A nanobody against a plant ARMC9 CTLH-like domain-containing protein

We start with a nanobody of 117 residues that rests all three of its CDR loops, and a little of its framework, against a largely helical target. That target is an ARMC9 CTLH-like domain-containing protein from Mesangiospermae, and our sequence may be just one domain of it.

The target: MVLITTFSKLEVSILRYYIVQAVQFGRKDKLTEFFGIYGNDLLQSGQDWTPWFAIPYLKNPSLDPQFRVYFSREWFDALHLSFRNFLSEIFNGTHILQQKLCLMF

The starting binder: QVQLVESGGGLVQAGDSLRLSCAASGRASSSLFMGWFRQAPGKERERVASIFSLVSATDYADSVKGRFTISRDNAKRTLYLQMNTLKPEDTAVYYCAAYRLFTRLYWGQGTQVTVSS

This is the structural model for those sequences.
Amino acid sequence: MVLITTFSKLEVSILRYYIVQAVQFGRKDKLTEFFGIYGNDLLQSGQDWTPWFAIPYLKNPSLDPQFRVYFSREWFDALHLSFRNFLSEIFNGTHILQQKLCLMF
Amino acid sequence: QVQLVESGGGLVQAGDSLRLSCAASGRASSSLFMGWFRQAPGKERERVASIFSLVSATDYADSVKGRFTISRDNAKRTLYLQMNTLKPEDTAVYYCAAYRLFTRLYWGQGTQVTVSS
Repeated sequence: MVLITTFSKLEVSILRYYIVQAVQFGRKDKLTEFFGIYGNDLLQSGQDWTPWFAIPYLKNPSLDPQFRVYFSREWFDALHLSFRNFLSEIFNGTHILQQKLCLMF
Repeated sequence: QVQLVESGGGLVQAGDSLRLSCAASGRASSSLFMGWFRQAPGKERERVASIFSLVSATDYADSVKGRFTISRDNAKRTLYLQMNTLKPEDTAVYYCAAYRLFTRLYWGQGTQVTVSS
């Protein structure tokens, strides 16, 4: 019996942010790579991820009602506010990691 | 059902290099955050290096900056630690660790690194 992986709310948001940034920068190669690496874990985490597998095939995901909120400044700003306590155990500076997330492309 | 297996440890002389490997399987193979820790006898386990695989962001303990390099091969699901210019104070058991965004920390069994003067 395979144990179903549970993702934290912040982890889900970071993964979705990565997908959105790849769409915004026209990086379909990064989308293909991302789903190749993480796809099995995403499928085991529940149905919240099923529509996201279609994003590489959508012409303009930012206009799709299912995804429009994730392209908004408000959603991005809320993620940044959630992020500051994220990595004190693993990284010395959460500000540096937040900069890298903003500039990943 | 998390499996992390370290390898590449050994006995070397000061100034030598070693490359540690950590093979990840199960849920650890998809972890966004991984790292290397070390523990000398009678001391607390300390962080050596960390990586956020999504953007290849890395961070190092001050004692190893410039000498050690963490990297990950996403295709092989393998974490590496390249250790150059080794010193006797680097002697420790080195552990691979995988995180699910601070909700669970998984450890390998460790690999011994011994640096003689």

Every structure and every verdict on binding here is computed, and none rests on an experiment. Residues are numbered sequentially along each chain, without an antibody numbering scheme.

In CDR1, Ser30 and Leu32 sit against the target's Tyr38, while Phe33 meets its Phe86, Leu87 and Phe91. In CDR2, Leu54 lies among the target's Tyr18, Phe34 and Tyr38. CDR3 brings Tyr99 to the target's Ile90 and Arg100 to its Glu11, and framework residues Asn74 and Arg77 reach its Ile37. Each design changes the best binder so far, which we call the incumbent.

1. We begin with Leu32Phe in CDR1, where leucine rests on the target's Leu15 and Tyr38. Carrying this change, the binder is predicted to attach less firmly than the incumbent. No reliable pose emerges, so we can only infer that a rigid ring is too bulky for the space that leucine fills.

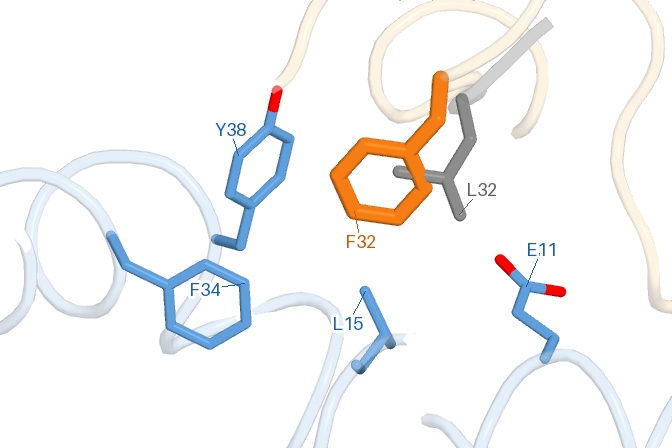
Leu32Phe beside target Glu11, Leu15, Phe34 and Tyr38, with the old side chain gray, the new one orange and the target's residues blue. Here and below, any dashes link polar atoms that lie close in one sampled model; only those that persist from model to model count as bonds in the text.

2. Phe52Tyr adds a hydroxyl to a CDR2 ring that touches the target's Leu101. For this variant, predicted affinity falls relative to the incumbent. Its placement is uncertain, but a plausible cost is that the hydroxyl must shed water in greasy surroundings without finding a hydrogen-bond partner.

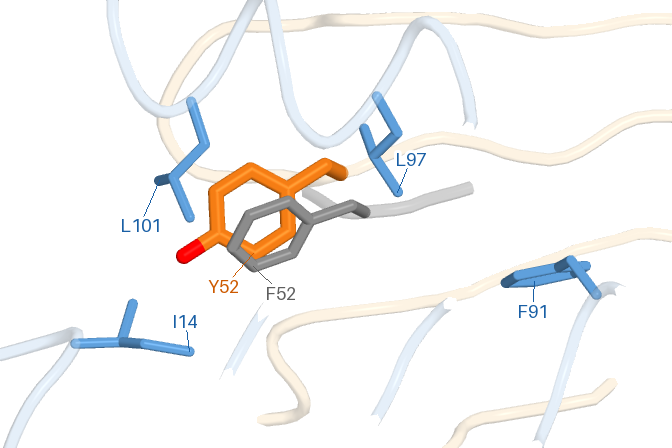
Phe52Tyr with target Ile14, Phe91, Leu97 and Leu101.

3. In CDR3, Arg100Tyr replaces an arginine that hydrogen-bonds to the backbone of target Thr6, leans on target Phe7 and forms a salt bridge with target Glu11. After this change, the binder is expected to roughly match the incumbent, and we keep arginine. Tyrosine finds no lasting partner; binder Ser30 also stops packing against target Asp41, and binder Leu101 against target Glu11 and Phe86. The contacts don't explain why these losses cost so little.

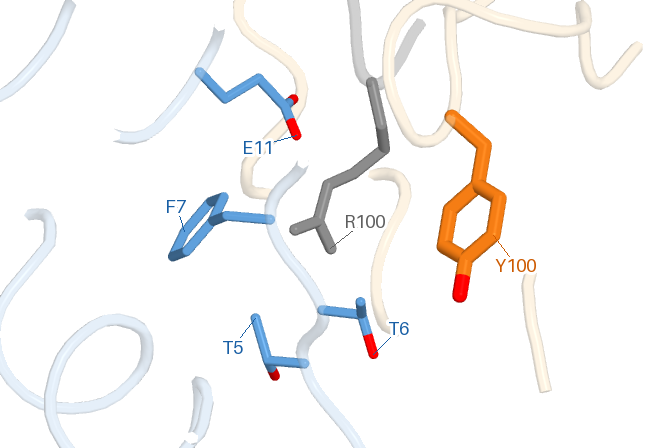
Arg100Tyr with target Thr5, Thr6, Phe7 and Glu11.

4. Leu105Pro alters a CDR3 residue with no consistent hold on the target. The prediction flags it as probably indistinguishable from the incumbent, which stays. Proline makes no regular contact either, and binder Arg100 comes away from target Phe7. Presumably this peripheral position can tolerate a more restricted backbone.

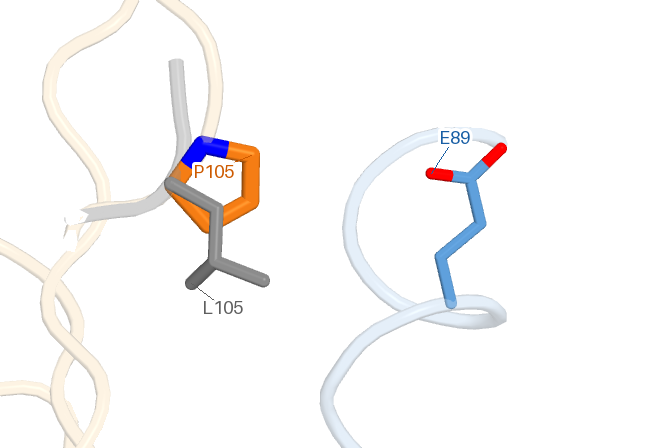
Leu105Pro with target Glu89.

5. Phe52Met swaps the CDR2 ring that meets target Leu101 for a flexible, sulfur-containing chain. With methionine, the binder is expected to hold less firmly, though this call carries some doubt. We get no dependable pose. Since methionine is also hydrophobic, the flat shape of phenylalanine may matter here.

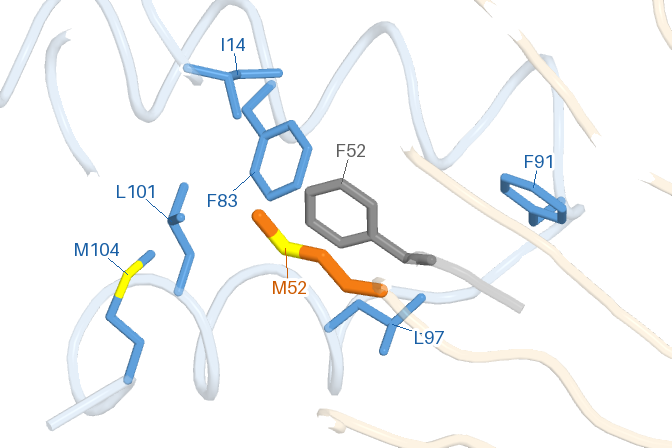
Phe52Met among target Ile14, Phe83, Phe91, Leu97, Leu101 and Met104.

6. Ser30Val changes a CDR1 serine that touches the target's Tyr38 and Asp41 and hydrogen-bonds to the latter. This variant's computed affinity rises greatly, and it becomes the incumbent. Valine lies against target Phe7 and Asp41. Binder Arg27 gains a hydrogen bond to the backbone of target Thr6 and a salt bridge with target Glu11, and binder Leu32 trades target Tyr38 for Glu11. The binder's Phe52 and Arg100 let go of target Leu101 and Phe7, respectively. The likely gain is a compact hydrophobic contact that also settles CDR1 where Arg27 can engage.

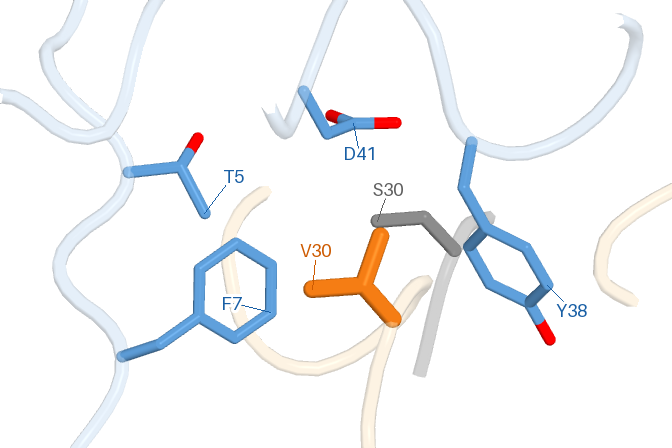
Ser30Val with target Thr5, Phe7, Tyr38 and Asp41.

7. Leu54Met takes us to CDR2, where leucine now nestles among the target's Leu15, Tyr18, Phe34 and Tyr38. After the change, we see a large predicted loss of affinity, with no trustworthy pose. The two side chains are similar in size, which suggests that this aromatic pocket prefers leucine's branched shape.

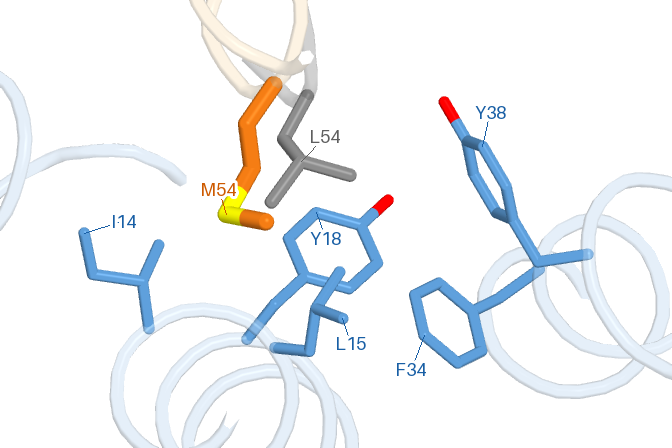
Leu54Met among target Ile14, Leu15, Tyr18, Phe34 and Tyr38.

8. Leu32Tyr replaces the CDR1 leucine that now contacts target Glu11, Ile14 and Leu15. This one is flagged in the prediction as much looser than the incumbent, and it cannot be placed with confidence. Both rings tried here fare badly, so crowding against the target helix is a reasonable guess.

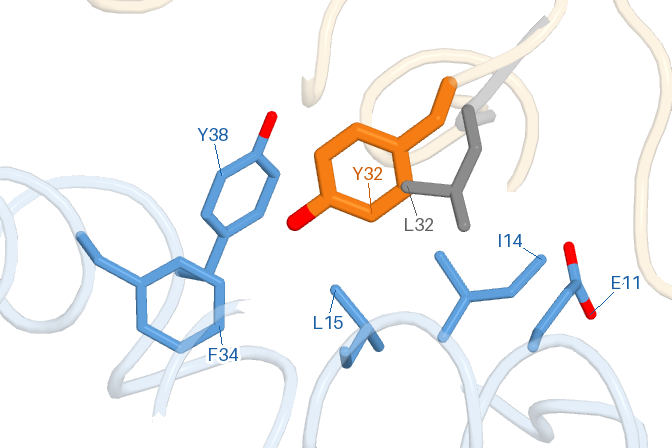
Leu32Tyr laid onto the earlier design's pose, with target Glu11, Ile14, Leu15, Phe34 and Tyr38.

9. Phe33Trp enlarges a CDR1 ring surrounded by the target's Ile14, Phe83, Phe86, Leu87 and Phe91. Carrying tryptophan, the binder is predicted to attach far less firmly. Its new contacts are unresolved, but phenylalanine probably fills this hydrophobic pocket already, leaving little room for an indole.

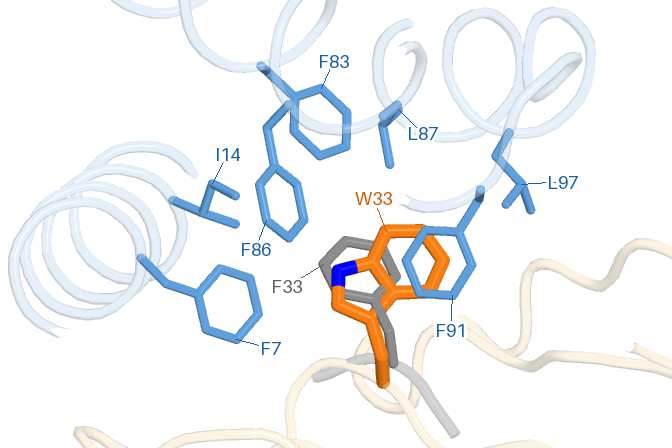
Phe33Trp among target residues including Ile14, Phe83, Phe86, Leu87 and Phe91.

10. Thr58Tyr changes a CDR2 threonine that only grazes target Ile96 and Leu97. Modelled affinity for this variant drops far below the incumbent's. Tyrosine merely brushes target Leu97, and the binder shifts: its Arg27 loses the bonds to target Thr6 and Glu11, its Phe52 leaves target Met104, and its Leu32 regains target Tyr38. A large residue at the rim seems able to disturb distant contacts.

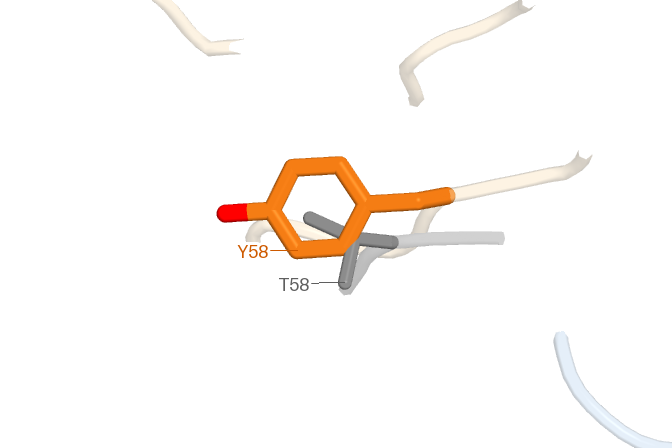
Thr58Tyr, with no target residue close enough to be drawn.

11. Now we take Val30Thr, Phe33Tyr and Leu54Phe together. On the target, the valine touches Phe7 and Asp41, the phenylalanine occupies the pocket around Phe86, and the leucine occupies the one around Tyr18. After these changes, the binder shows a steep loss in computed affinity and no convincing pose. Added hydroxyls at hydrophobic contacts or extra bulk at position 54 could be responsible, and we cannot separate them.

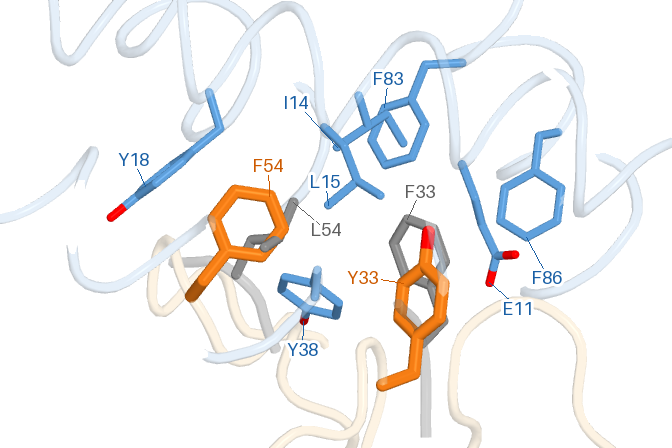
Phe33Tyr and Leu54Phe with target residues including Ile14, Tyr18, Tyr38, Phe83 and Phe86.

12. Tyr99Ile replaces the CDR3 ring lying across target Ile90 and Phe91. The prediction marks it as far looser than the incumbent. With no secure pose to inspect, we may suppose that a short, branched side chain cannot cover this patch as a broad ring does.

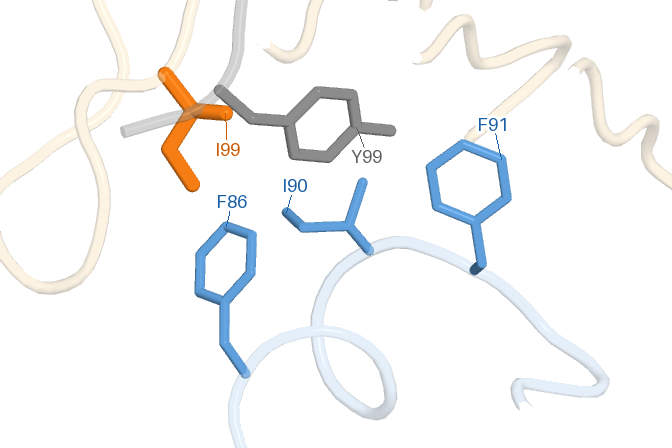
Tyr99Ile with target Phe86, Ile90 and Phe91.

13. Leu101Ala trims a CDR3 leucine that presses on target Leu10 and Phe86. Carrying alanine, the binder is expected to attach more firmly, and this design becomes the incumbent. Alanine only skims target Phe86, so the contacts don't explain the gain. Perhaps the smaller residue lets the loop settle with less strain.

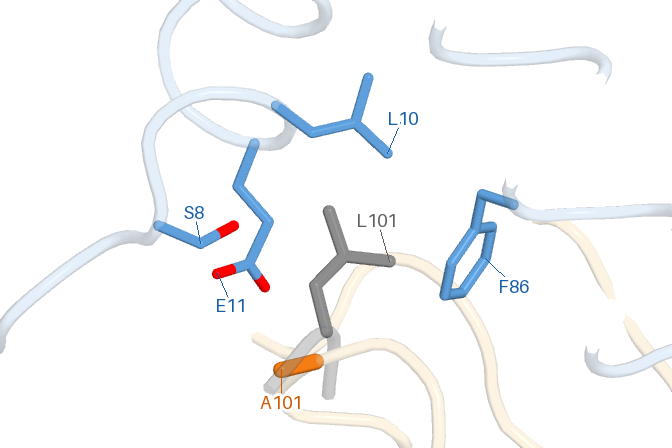
Leu101Ala with target Ser8, Leu10, Glu11 and Phe86.

14. Next come Phe52Leu, Leu54Ser and Tyr99Thr. The phenylalanine currently meets target Ile14, Phe83 and Met104, the leucine fills the target's Tyr18 pocket, and the tyrosine covers target Ile90 and Phe91. For this variant, predicted affinity is sharply decreased, and the pose is unresolved. Each change shrinks a contacting side chain, so lost packing is a likely cause, though no single change can be blamed.

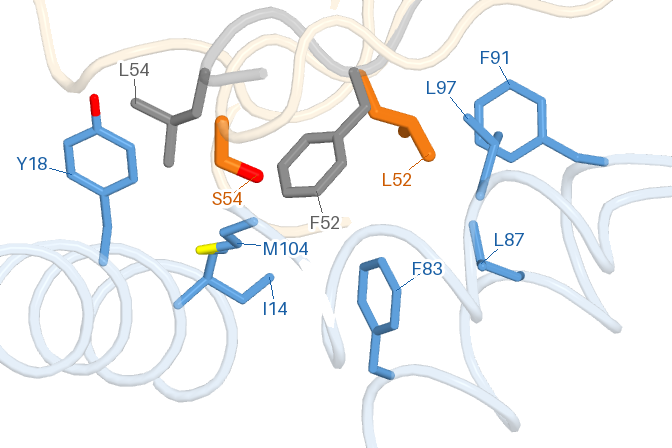
Phe52Leu and Leu54Ser laid onto the earlier design's pose, with target residues including Ile14, Tyr18, Phe83 and Met104.

15. Phe52Ile, Leu54Arg and Tyr99Met replace those same residues, with the same target partners. After these changes, the binder is computed to lose a great deal of affinity, and we have no reliable structure. Burying arginine's charge in a hydrophobic pocket could be costly, but so could removing the two rings.

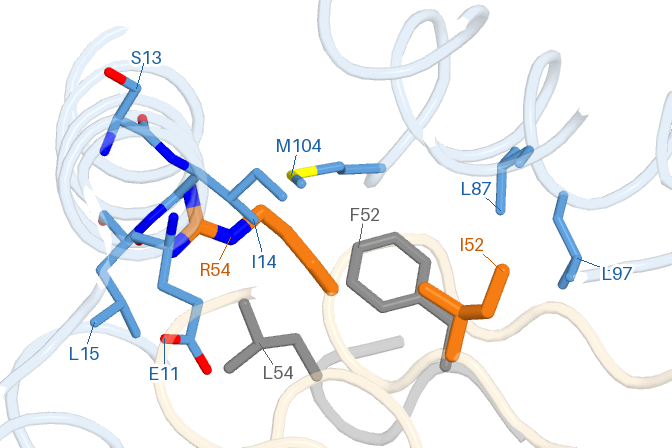
Phe52Ile and Leu54Arg laid onto the earlier design's pose, with target residues including Ile14, Leu15, Leu87 and Met104.

16. Val30Gln puts a longer, polar side chain where valine touches target Phe7 and Asp41. It is flagged as much looser in the prediction. Glutamine keeps the contact with target Asp41 but misses Phe7. Binder Arg27 loses its bonds to target Thr6 and Glu11, and binder Tyr99 slips off target Phe91. This supports the idea that a compact hydrophobic residue here positions CDR1.

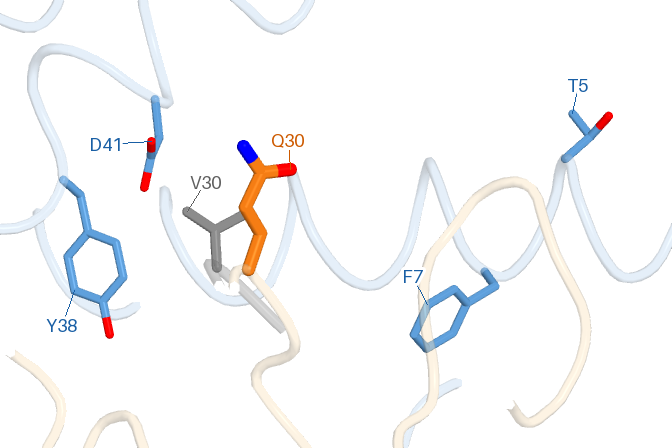
Val30Gln with target Thr5, Phe7, Tyr38 and Asp41.

17. This design combines Phe33Pro, Leu54Tyr and Ala101Leu. The phenylalanine contacts target Ile14, Phe83, Phe86 and Phe91, the leucine sits in the target's Tyr18 pocket, and the alanine lightly touches target Phe86. With all three changes, the binder is predicted to hold far less firmly, and its pose is uncertain. Restoring leucine undoes an earlier gain, while proline may leave one pocket empty and tyrosine may overfill the other; their shares are unknown.

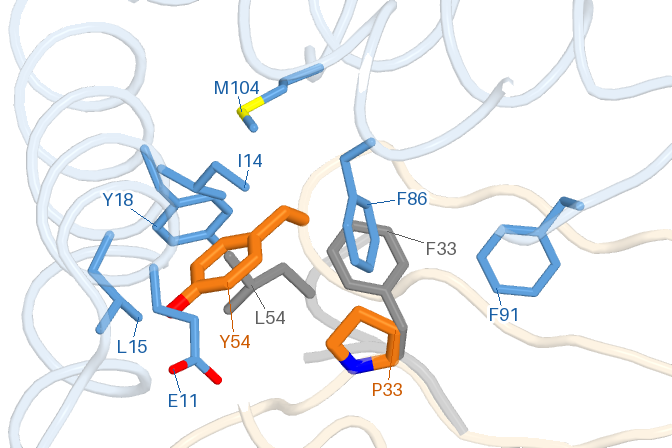
Phe33Pro and Leu54Tyr laid onto the earlier design's pose, with target residues including Ile14, Tyr18, Phe86 and Phe91.

18. Ser31Thr adds a methyl group to a CDR1 residue with no persistent target contact. The variant's expected affinity is lower than the incumbent's. Threonine finds no partner either, but the binder moves. Its Arg100 picks up a salt bridge to target Glu11, its Arg27 loses target Thr6 and Glu11, and its Phe52 leaves target Met104. Branching next to the backbone may reshape the loop.

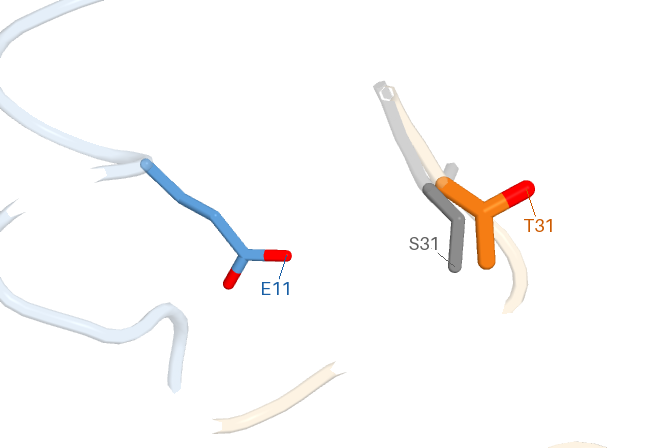
Ser31Thr with target Glu11.

19. Tyr99Trp, Thr103Ile and Arg104Gly all fall in CDR3. The tyrosine lies on target Ile90 and Phe91, the threonine just reaches target Ile90, and the arginine has no stable partner on the target. After these changes, the binder shows a predicted gain in affinity and becomes the incumbent. Tryptophan keeps tyrosine's partners, and isoleucine meets target Ser8. Binder Phe33 gains target Leu87, binder Arg77 gains target Tyr38, and binder Arg100 hydrogen-bonds to the backbone of target Thr6. Meanwhile binder Arg27 gives up target Thr6 and Glu11, and binder Leu32 also leaves that glutamate. A broader ring, new packing or a more flexible loop might each help, but none is tested alone.

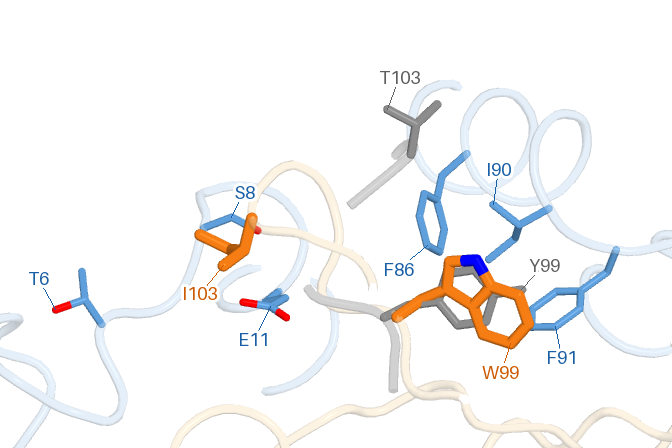
Tyr99Trp and Thr103Ile with target residues including Ser8, Phe86, Ile90 and Phe91.

Design 19 is the best overall, carrying Ser30Val, Tyr99Trp, Leu101Ala, Thr103Ile and Arg104Gly. It is predicted to bind far better than the starting design, and its interface is modelled with confidence.

The final binder: QVQLVESGGGLVQAGDSLRLSCAASGRASVSLFMGWFRQAPGKERERVASIFSLVSATDYADSVKGRFTISRDNAKRTLYLQMNTLKPEDTAVYYCAAWRAFIGLYWGQGTQVTVSS

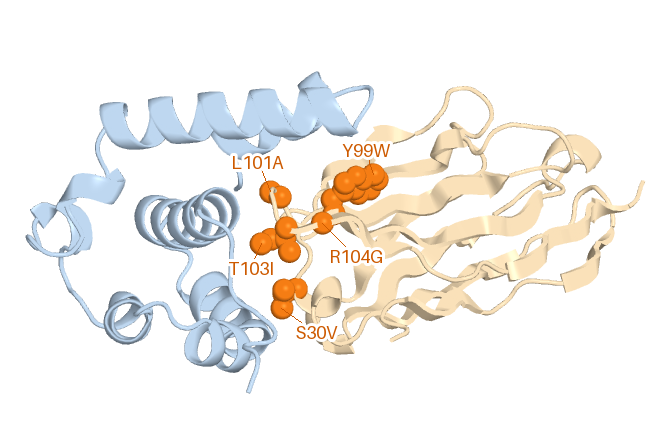
The whole final complex, with the target pale blue, the binder pale orange and the side chains that differ from the start as orange spheres.

So what does this target want? The predictions favor a closely fitted hydrophobic core from CDR1 and CDR2. That means binder Phe33 among target Ile14, Phe83, Phe86, Leu87 and Phe91, and binder Leu54 among target Leu15, Tyr18, Phe34 and Tyr38. Beside them, binder Leu32 covers target Ile14 and Leu15, and binder Phe52 meets target Ile14, Phe83 and Met104.

Around that core, they favor a compact hydrophobic valine at binder position 30 against target Phe7, an aromatic ring at 99 over target Ile90 and Phe91, and a small alanine at 101. The binder's Trp99, Ile103 and Gly104 are supported only as a set. Arginines supply polar links, with binder Arg77 pairing with target Asp41 and binder Arg100 with target Thr6 and Glu11, although Arg27 fills the latter role in earlier incumbents.

The predictions argue against rings at binder position 32, a larger ring at 33, a hydroxyl on the ring at 52, and even methionine in place of leucine at 54. They also disfavor a long polar side chain at 30 and loss of the ring at 99. And take care with added bulk at 31 and 58, where residues that hardly meet the target can still shift the whole modelled pose.